# Swaps in a minibinder against a DUF424 family protein

Target, a DUF424 family protein from the TACK group: MACDEASRKQGFYVKVHCANDQVLVAACDAELLGKAIRTKGGLDIYVSERFYGGSLMTPEDALEAMKSATSLNLMGNRIVNLALSSKIGHPDSVMVVGGVAHLILIHV

Starting binder: QKKKKWVALGSIKDKKARKKVLKKIKKKLKKFADDEDEDLTDFVKDLLKAIKKDPLVEIMFIQHEIQNKFDIDALFKFNQILASVVANQ

The predicted pose of the binder on its target:
Amino acid sequence: MACDEASRKQGFYVKVHCANDQVLVAACDAELLGKAIRTKGGLDIYVSERFYGGSLMTPEDALEAMKSATSLNLMGNRIVNLALSSKIGHPDSVMVVGGVAHLILIHV
Amino acid sequence: QKKKKWVALGSIKDKKARKKVLKKIKKKLKKFADDEDEDLTDFVKDLLKAIKKDPLVEIMFIQHEIQNKFDIDALFKFNQILASVVANQ
Repeated sequence: MACDEASRKQGFYVKVHCANDQVLVAACDAELLGKAIRTKGGLDIYVSERFYGGSLMTPEDALEAMKSATSLNLMGNRIVNLALSSKIGHPDSVMVVGGVAHLILIHV
Repeated sequence: QKKKKWVALGSIKDKKARKKVLKKIKKKLKKFADDEDEDLTDFVKDLLKAIKKDPLVEIMFIQHEIQNKFDIDALFKFNQILASVVANQ
């Protein structure tokens, strides 16, 4: 049965990192976890399981986690679009790395 | 014009402004690294010497290396430096 595949196409991996009153939510499109994104110039950025590899979440749960964060590190076209659609961040702040949207926001 | 809650790494579009931001970040990182940890100091100094690419990409690689190789407390301190520099531009 393909329940896990459907969840991955709709879901996100979300890991919450906490220290000193700071809450960083690291989230990526589920299908990106563990992959390398090749940048121009040959350097790779890894969607590392250590940093992004938390709980598999629905869009609704991922969004709730993002709203509780003091900083966000979002990797993937779907998670970035989810954030923008909920007025988290701004399209002008999105970086595109190897064809993949990346959004880093820090609350001040 | 919106909420001023978030500082975004990608918001600096002008190439000349990006160079100024990177220069300020490098200066603050050297001081931070010297004050905190000898291993972090050496790592930051070597990384700053090796990366000679687009300033935004350089900052992004530094952040990713810290998040992958040091503890989360180091990453939060780096993020505070980054936000301070970006917010003042």

All structures and binding effects described here come from computational prediction, not from laboratory tests.

## Step 1: K to R at 5, M to R at 60

Say we engineer K to R at position 5 and M to R at position 60 into the binder. Gain, loss or no real change?

Prediction: Loss, so the starting binder stays. Binder K5, in strand 1, pairs its backbone with target V108, while M60, in helix 3, rests on target I45, V97 and H102. The variant has no reliable pose, but a charge at 60 plausibly suits that largely nonpolar patch poorly.

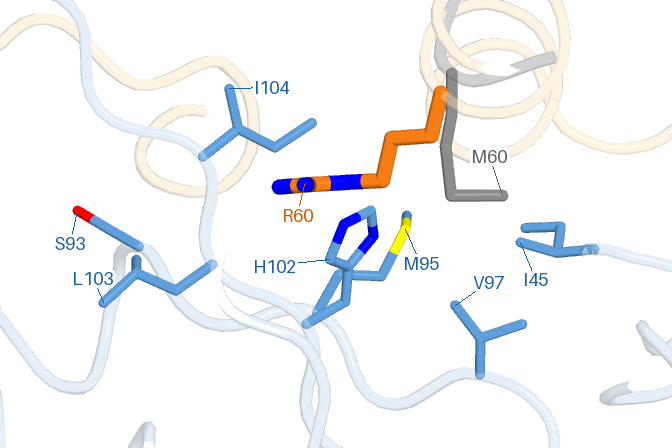
M to R at position 60 near target I45, V97 and H102, with the old side chain gray, the new one orange and the target blue. These views use one predicted model apiece and draw its polar contacts as dashes; the text follows the consensus of the predictions, so the two can differ.

## Step 2: G to I at 10, H to E at 64, A to M at 83

What would you expect from G to I at position 10, H to E at position 64 and A to M at position 83?

Prediction: Probably much weaker binding. In the binder, loop residue G10 grazes target M95, H64 in helix 3 lies against target I45 and hydrogen-bonds to H102, and A83 in helix 4 meets target I106. Crowding or a buried charge could be responsible, but the new pose is too uncertain to tell.

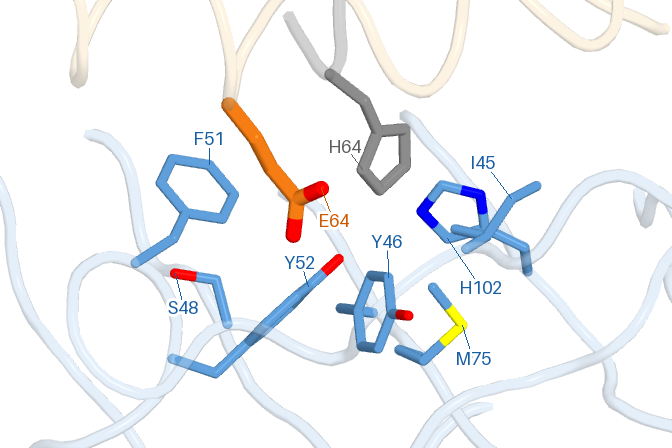
H to E at position 64 near target I45, Y52 and H102.

## Step 3: K to R at 5, V to E at 57

Are K to R at position 5 and V to E at position 57 deleterious to binding?

Prediction: No, they are advantageous, and this becomes the running best. Binder R5 keeps the backbone bond to target V108 and now also leans on it. In helix 3, V57 has no lasting contact, whereas E57 hydrogen-bonds to target T39 and the G41 backbone. Either swap may contribute, though R5 now looks an unlikely culprit in step 1.

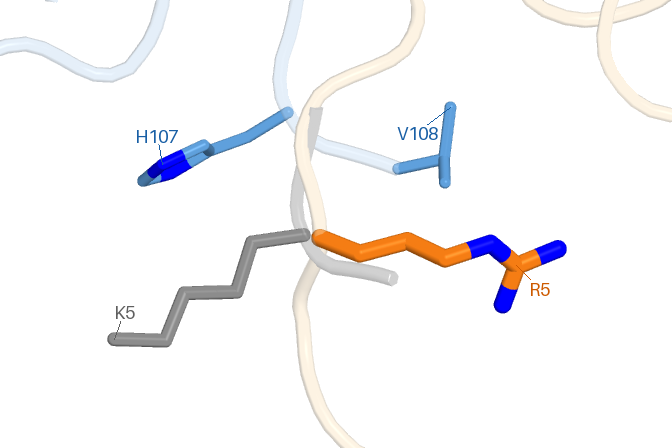
K to R at position 5 beside target H107 and V108.

## Step 4: E to D at 57, F to L at 61, L to P at 75

Is a variant with E to D at position 57, F to L at position 61 and L to P at position 75 worth synthesizing for tighter binding?

Prediction: No, it probably binds far worse. In binder helix 3, the shorter D57 loses target T39 and G41, and L61 keeps target L43 but loses I45. P75 still touches target F51, though proline may distort helix 4. The swaps cannot be blamed separately.

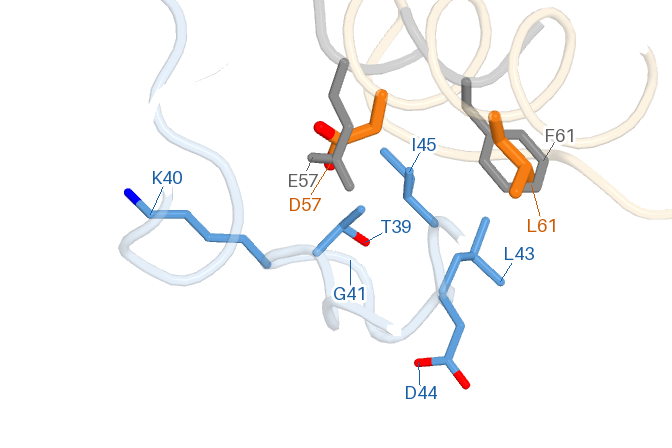
F to L at position 61 and E to D at position 57, with target T39, G41, L43 and I45.

## Step 5: R to G at 5, M to V at 60, D to P at 71

What's the binding outcome of R to G at position 5, M to V at position 60 and D to P at position 71?

Prediction: An improvement, and all three carry forward. Binder G5 retains the backbone bond to target V108, which needs no side chain. V60 stays nonpolar, touching target M95 and V97 where methionine touches V97 and H102. P71, like the aspartate, only brushes target R50 but may stiffen its loop. No single swap can claim the gain.

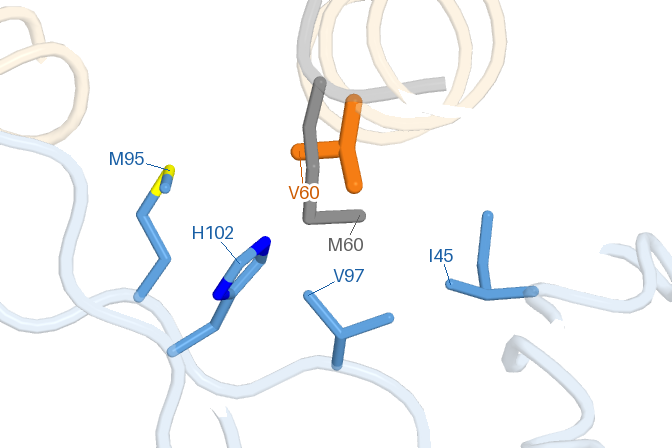
M to V at position 60 among target I45, M95, V97 and H102.

## Step 6: E to Q at 57

With E to Q at position 57, does the binder hold more tightly than the running best?

Prediction: No, far less tightly. Binder Q57 loses the hydrogen bonds to target T39 and G41, and nearby F61 slips off target I45. Glutamine matches glutamate in length, and the shorter aspartate also loses these bonds, so the site seems to need both charge and reach.

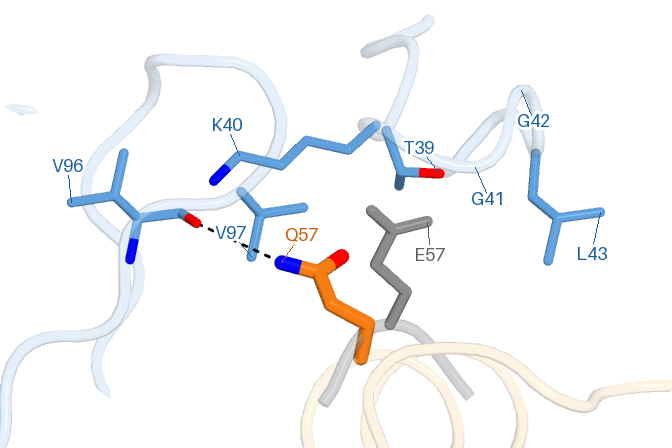
E to Q at position 57 near target T39, K40 and G41.

## Step 7: Q to Y at 67, N to F at 79

Say we introduce Q to Y at position 67 and N to F at position 79. Gain, loss or no real change?

Prediction: Loss. In binder helix 3, Y67 keeps glutamine's contact with target F51 but gives up hydrogen bonds to R50 and N73. In helix 4, F79 adds target L24 and S71 to the existing I106 contact. The extra packing apparently fails to repay the lost bonds.

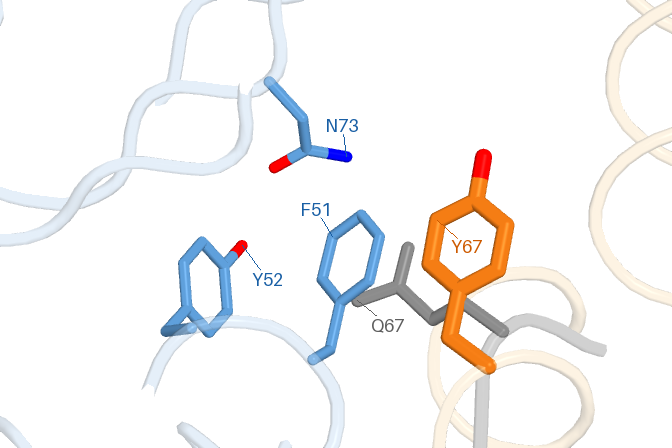
Q to Y at position 67 near target F51, Y52 and N73.

## Step 8: K to S at 4

What, if anything, would you expect K to S at position 4 to do to binding?

Prediction: Probably nothing, and the swap is not kept. Binder K4, just before strand 1, only skims target V108, and serine makes no stable contact, so little seems to be at stake.

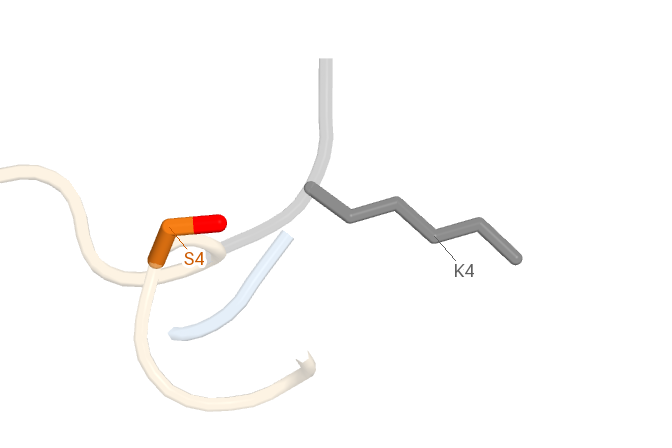
K to S at position 4, with the old binder overlaid on the new pose and no target residue near enough to draw.

## Step 9: G to Y at 5, W to P at 6, A to S at 8

Are G to Y at position 5, W to P at position 6 and A to S at position 8 deleterious?

Prediction: Yes, severely. In binder strand 1, Y5 loses the bond to target V108, and P6 keeps tryptophan's contacts with target L105 and H107 but not T70, S71 or I106. S8 gains hydrogen bonds to the target backbone at S93 and I104, yet binder L9 comes away from I104. Proline, a poor strand former, may be disrupting the pairing.

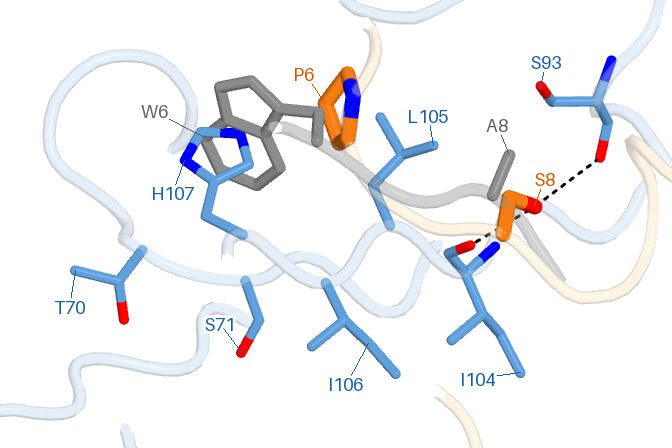
W to P at position 6 and A to S at position 8, with target T70, S71, S93 and I104 to H107.

## Step 10: N to S at 68

Is N to S at position 68 worth making if the goal is tighter binding?

Prediction: Probably not; binding looks unchanged, so N68 stays. At the end of binder helix 3, serine drops the hydrogen bond to target S48 but keeps the backbone bond to R50. Binder H64 gains a bond to the target Y46 backbone, which may compensate.

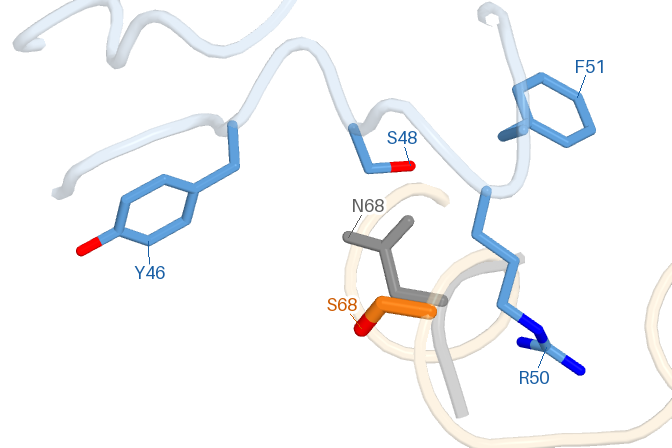
N to S at position 68 near target Y46, S48 and R50.

## Step 11: H to R at 64

What's the binding outcome of H to R at position 64?

Prediction: A large reduction. Binder R64 keeps histidine's contacts with target I45 and H102, reaches M75, and hydrogen-bonds to Y52 instead of packing against it. These contacts do not explain the drop. Since glutamate here is also part of a losing variant, the pocket may disfavor a full charge.

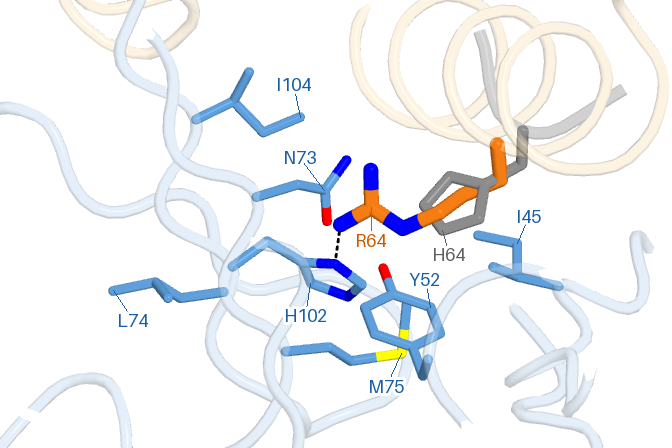
H to R at position 64 among target I45, Y52, M75 and H102.

## Step 12: L to R at 9

Does L to R at position 9 give tighter binding than the running best?

Prediction: No, much looser. Just past strand 1, binder L9 nestles against target M95 and I104 and pairs with the I104 backbone. Arginine trades all this for a salt bridge with target D92, and binder G5 loses its bond to target V108. The leucine likely anchors the strand.

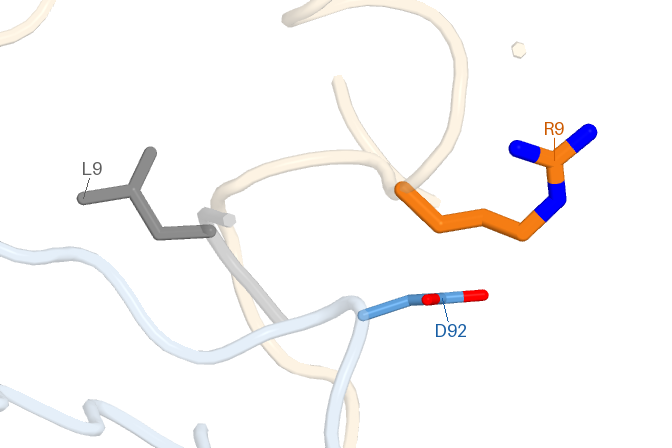
L to R at position 9 near target D92, with the old binder overlaid on the new pose.

## Step 13: L to E at 56, F to Y at 70, Q to S at 80

Say we make L to E at position 56, F to Y at position 70 and Q to S at position 80. Gain, loss or no real change?

Prediction: A large loss. In binder helix 3, E56 still meets target M95, perhaps unfavorably for a charged group. Loop residue Y70 preserves the backbone bond to target R50, and S80 in helix 4 loses faint contacts around target H107. These modest changes leave the cause unclear.

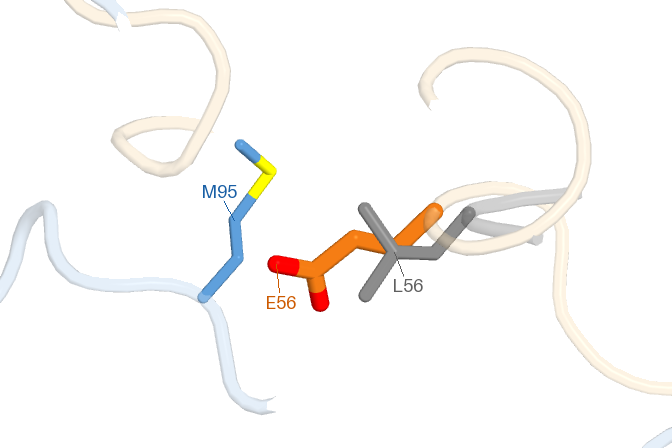
L to E at position 56 beside target M95.

## Step 14: K to S at 4, L to I at 56, E to M at 57

How would you expect K to S at position 4, L to I at position 56 and E to M at position 57 to affect binding?

Prediction: They probably weaken it greatly. Binder S4, neutral alone, stays peripheral, while I56 nearly loses target M95. M57 rests on target V97, abandoning the hydrogen bonds to T39 and G41. That fits step 6, though I56 may share the blame.

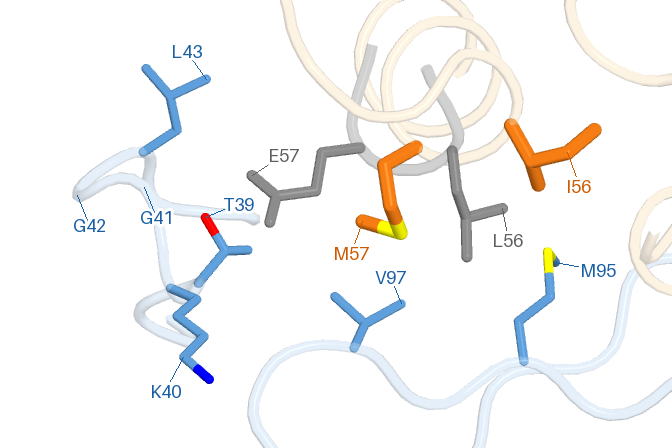
E to M at position 57 and L to I at position 56, with target T39, G41, M95 and V97.

## Step 15: V to T at 7

Is V to T at position 7 deleterious to binding?

Prediction: Yes, strongly. In binder strand 1, T7 keeps the backbone pairing with target I106 but loses valine's packing against V108. Threonine has nearly the same shape, with a hydroxyl replacing a methyl, so the site appears to need a nonpolar surface.

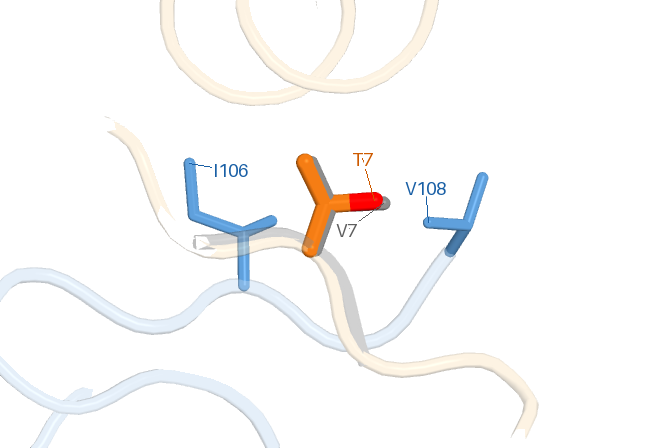
V to T at position 7 beside target I106 and V108.

## Step 16: K to G at 53

Is K to G at position 53 worth synthesizing for tighter binding?

Prediction: Yes, likely worth it, and the swap is kept. Binder loop residue K53 touches target L43 and hydrogen-bonds to the G41 backbone, while glycine makes no lasting contact. However, binder K13 gains contact with target D92, and binder H64 with target Y46 and M75. A more flexible loop may let the binder settle better.

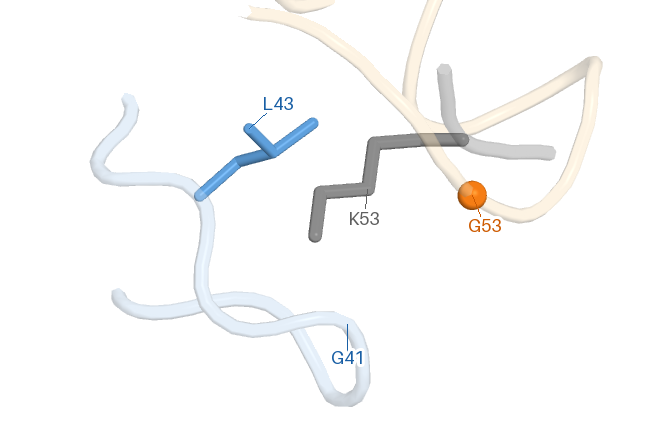
K to G at position 53 near target G41 and L43.

## What this target wants from a binder

The overall best design, predicted to bind far better than the start and with a confidently modelled interface, is: QKKKGWVALGSIKDKKARKKVLKKIKKKLKKFADDEDEDLTDFVKDLLKAIKGDPLEEIVFIQHEIQNKFPIDALFKFNQILASVVANQ

It carries G5, G53, E57, V60 and P71.

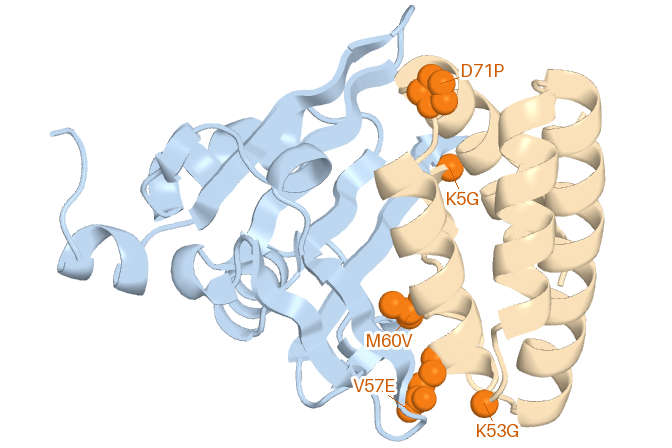
The final complex, with the target pale blue, the binder pale orange and side chains that differ from the start as orange spheres.

The predictions favor a binder strand that pairs with target I104, I106 and V108, supported by a large aromatic at 6 and nonpolar V7 and L9. In binder helix 3, they favor glutamate at 57 for target T39 and G41, nonpolar L56, V60 and F61 over target M95, V97, I45 and L43, histidine at 64 beside target H102, and glutamine at 67 for target N73. Binder helix 4 adds nonpolar packing, L75 on target F51 and F76 around target A19 and L24, though these are not tested singly.

Binder positions 4 and 68 tolerate serine, and 53 does better as glycine than as lysine. The predictions most clearly disfavor threonine at 7, arginine at 9 or 64, and glutamine at 57. Combined swaps also caution against charge at 56 or 60 and proline at 6 or 75.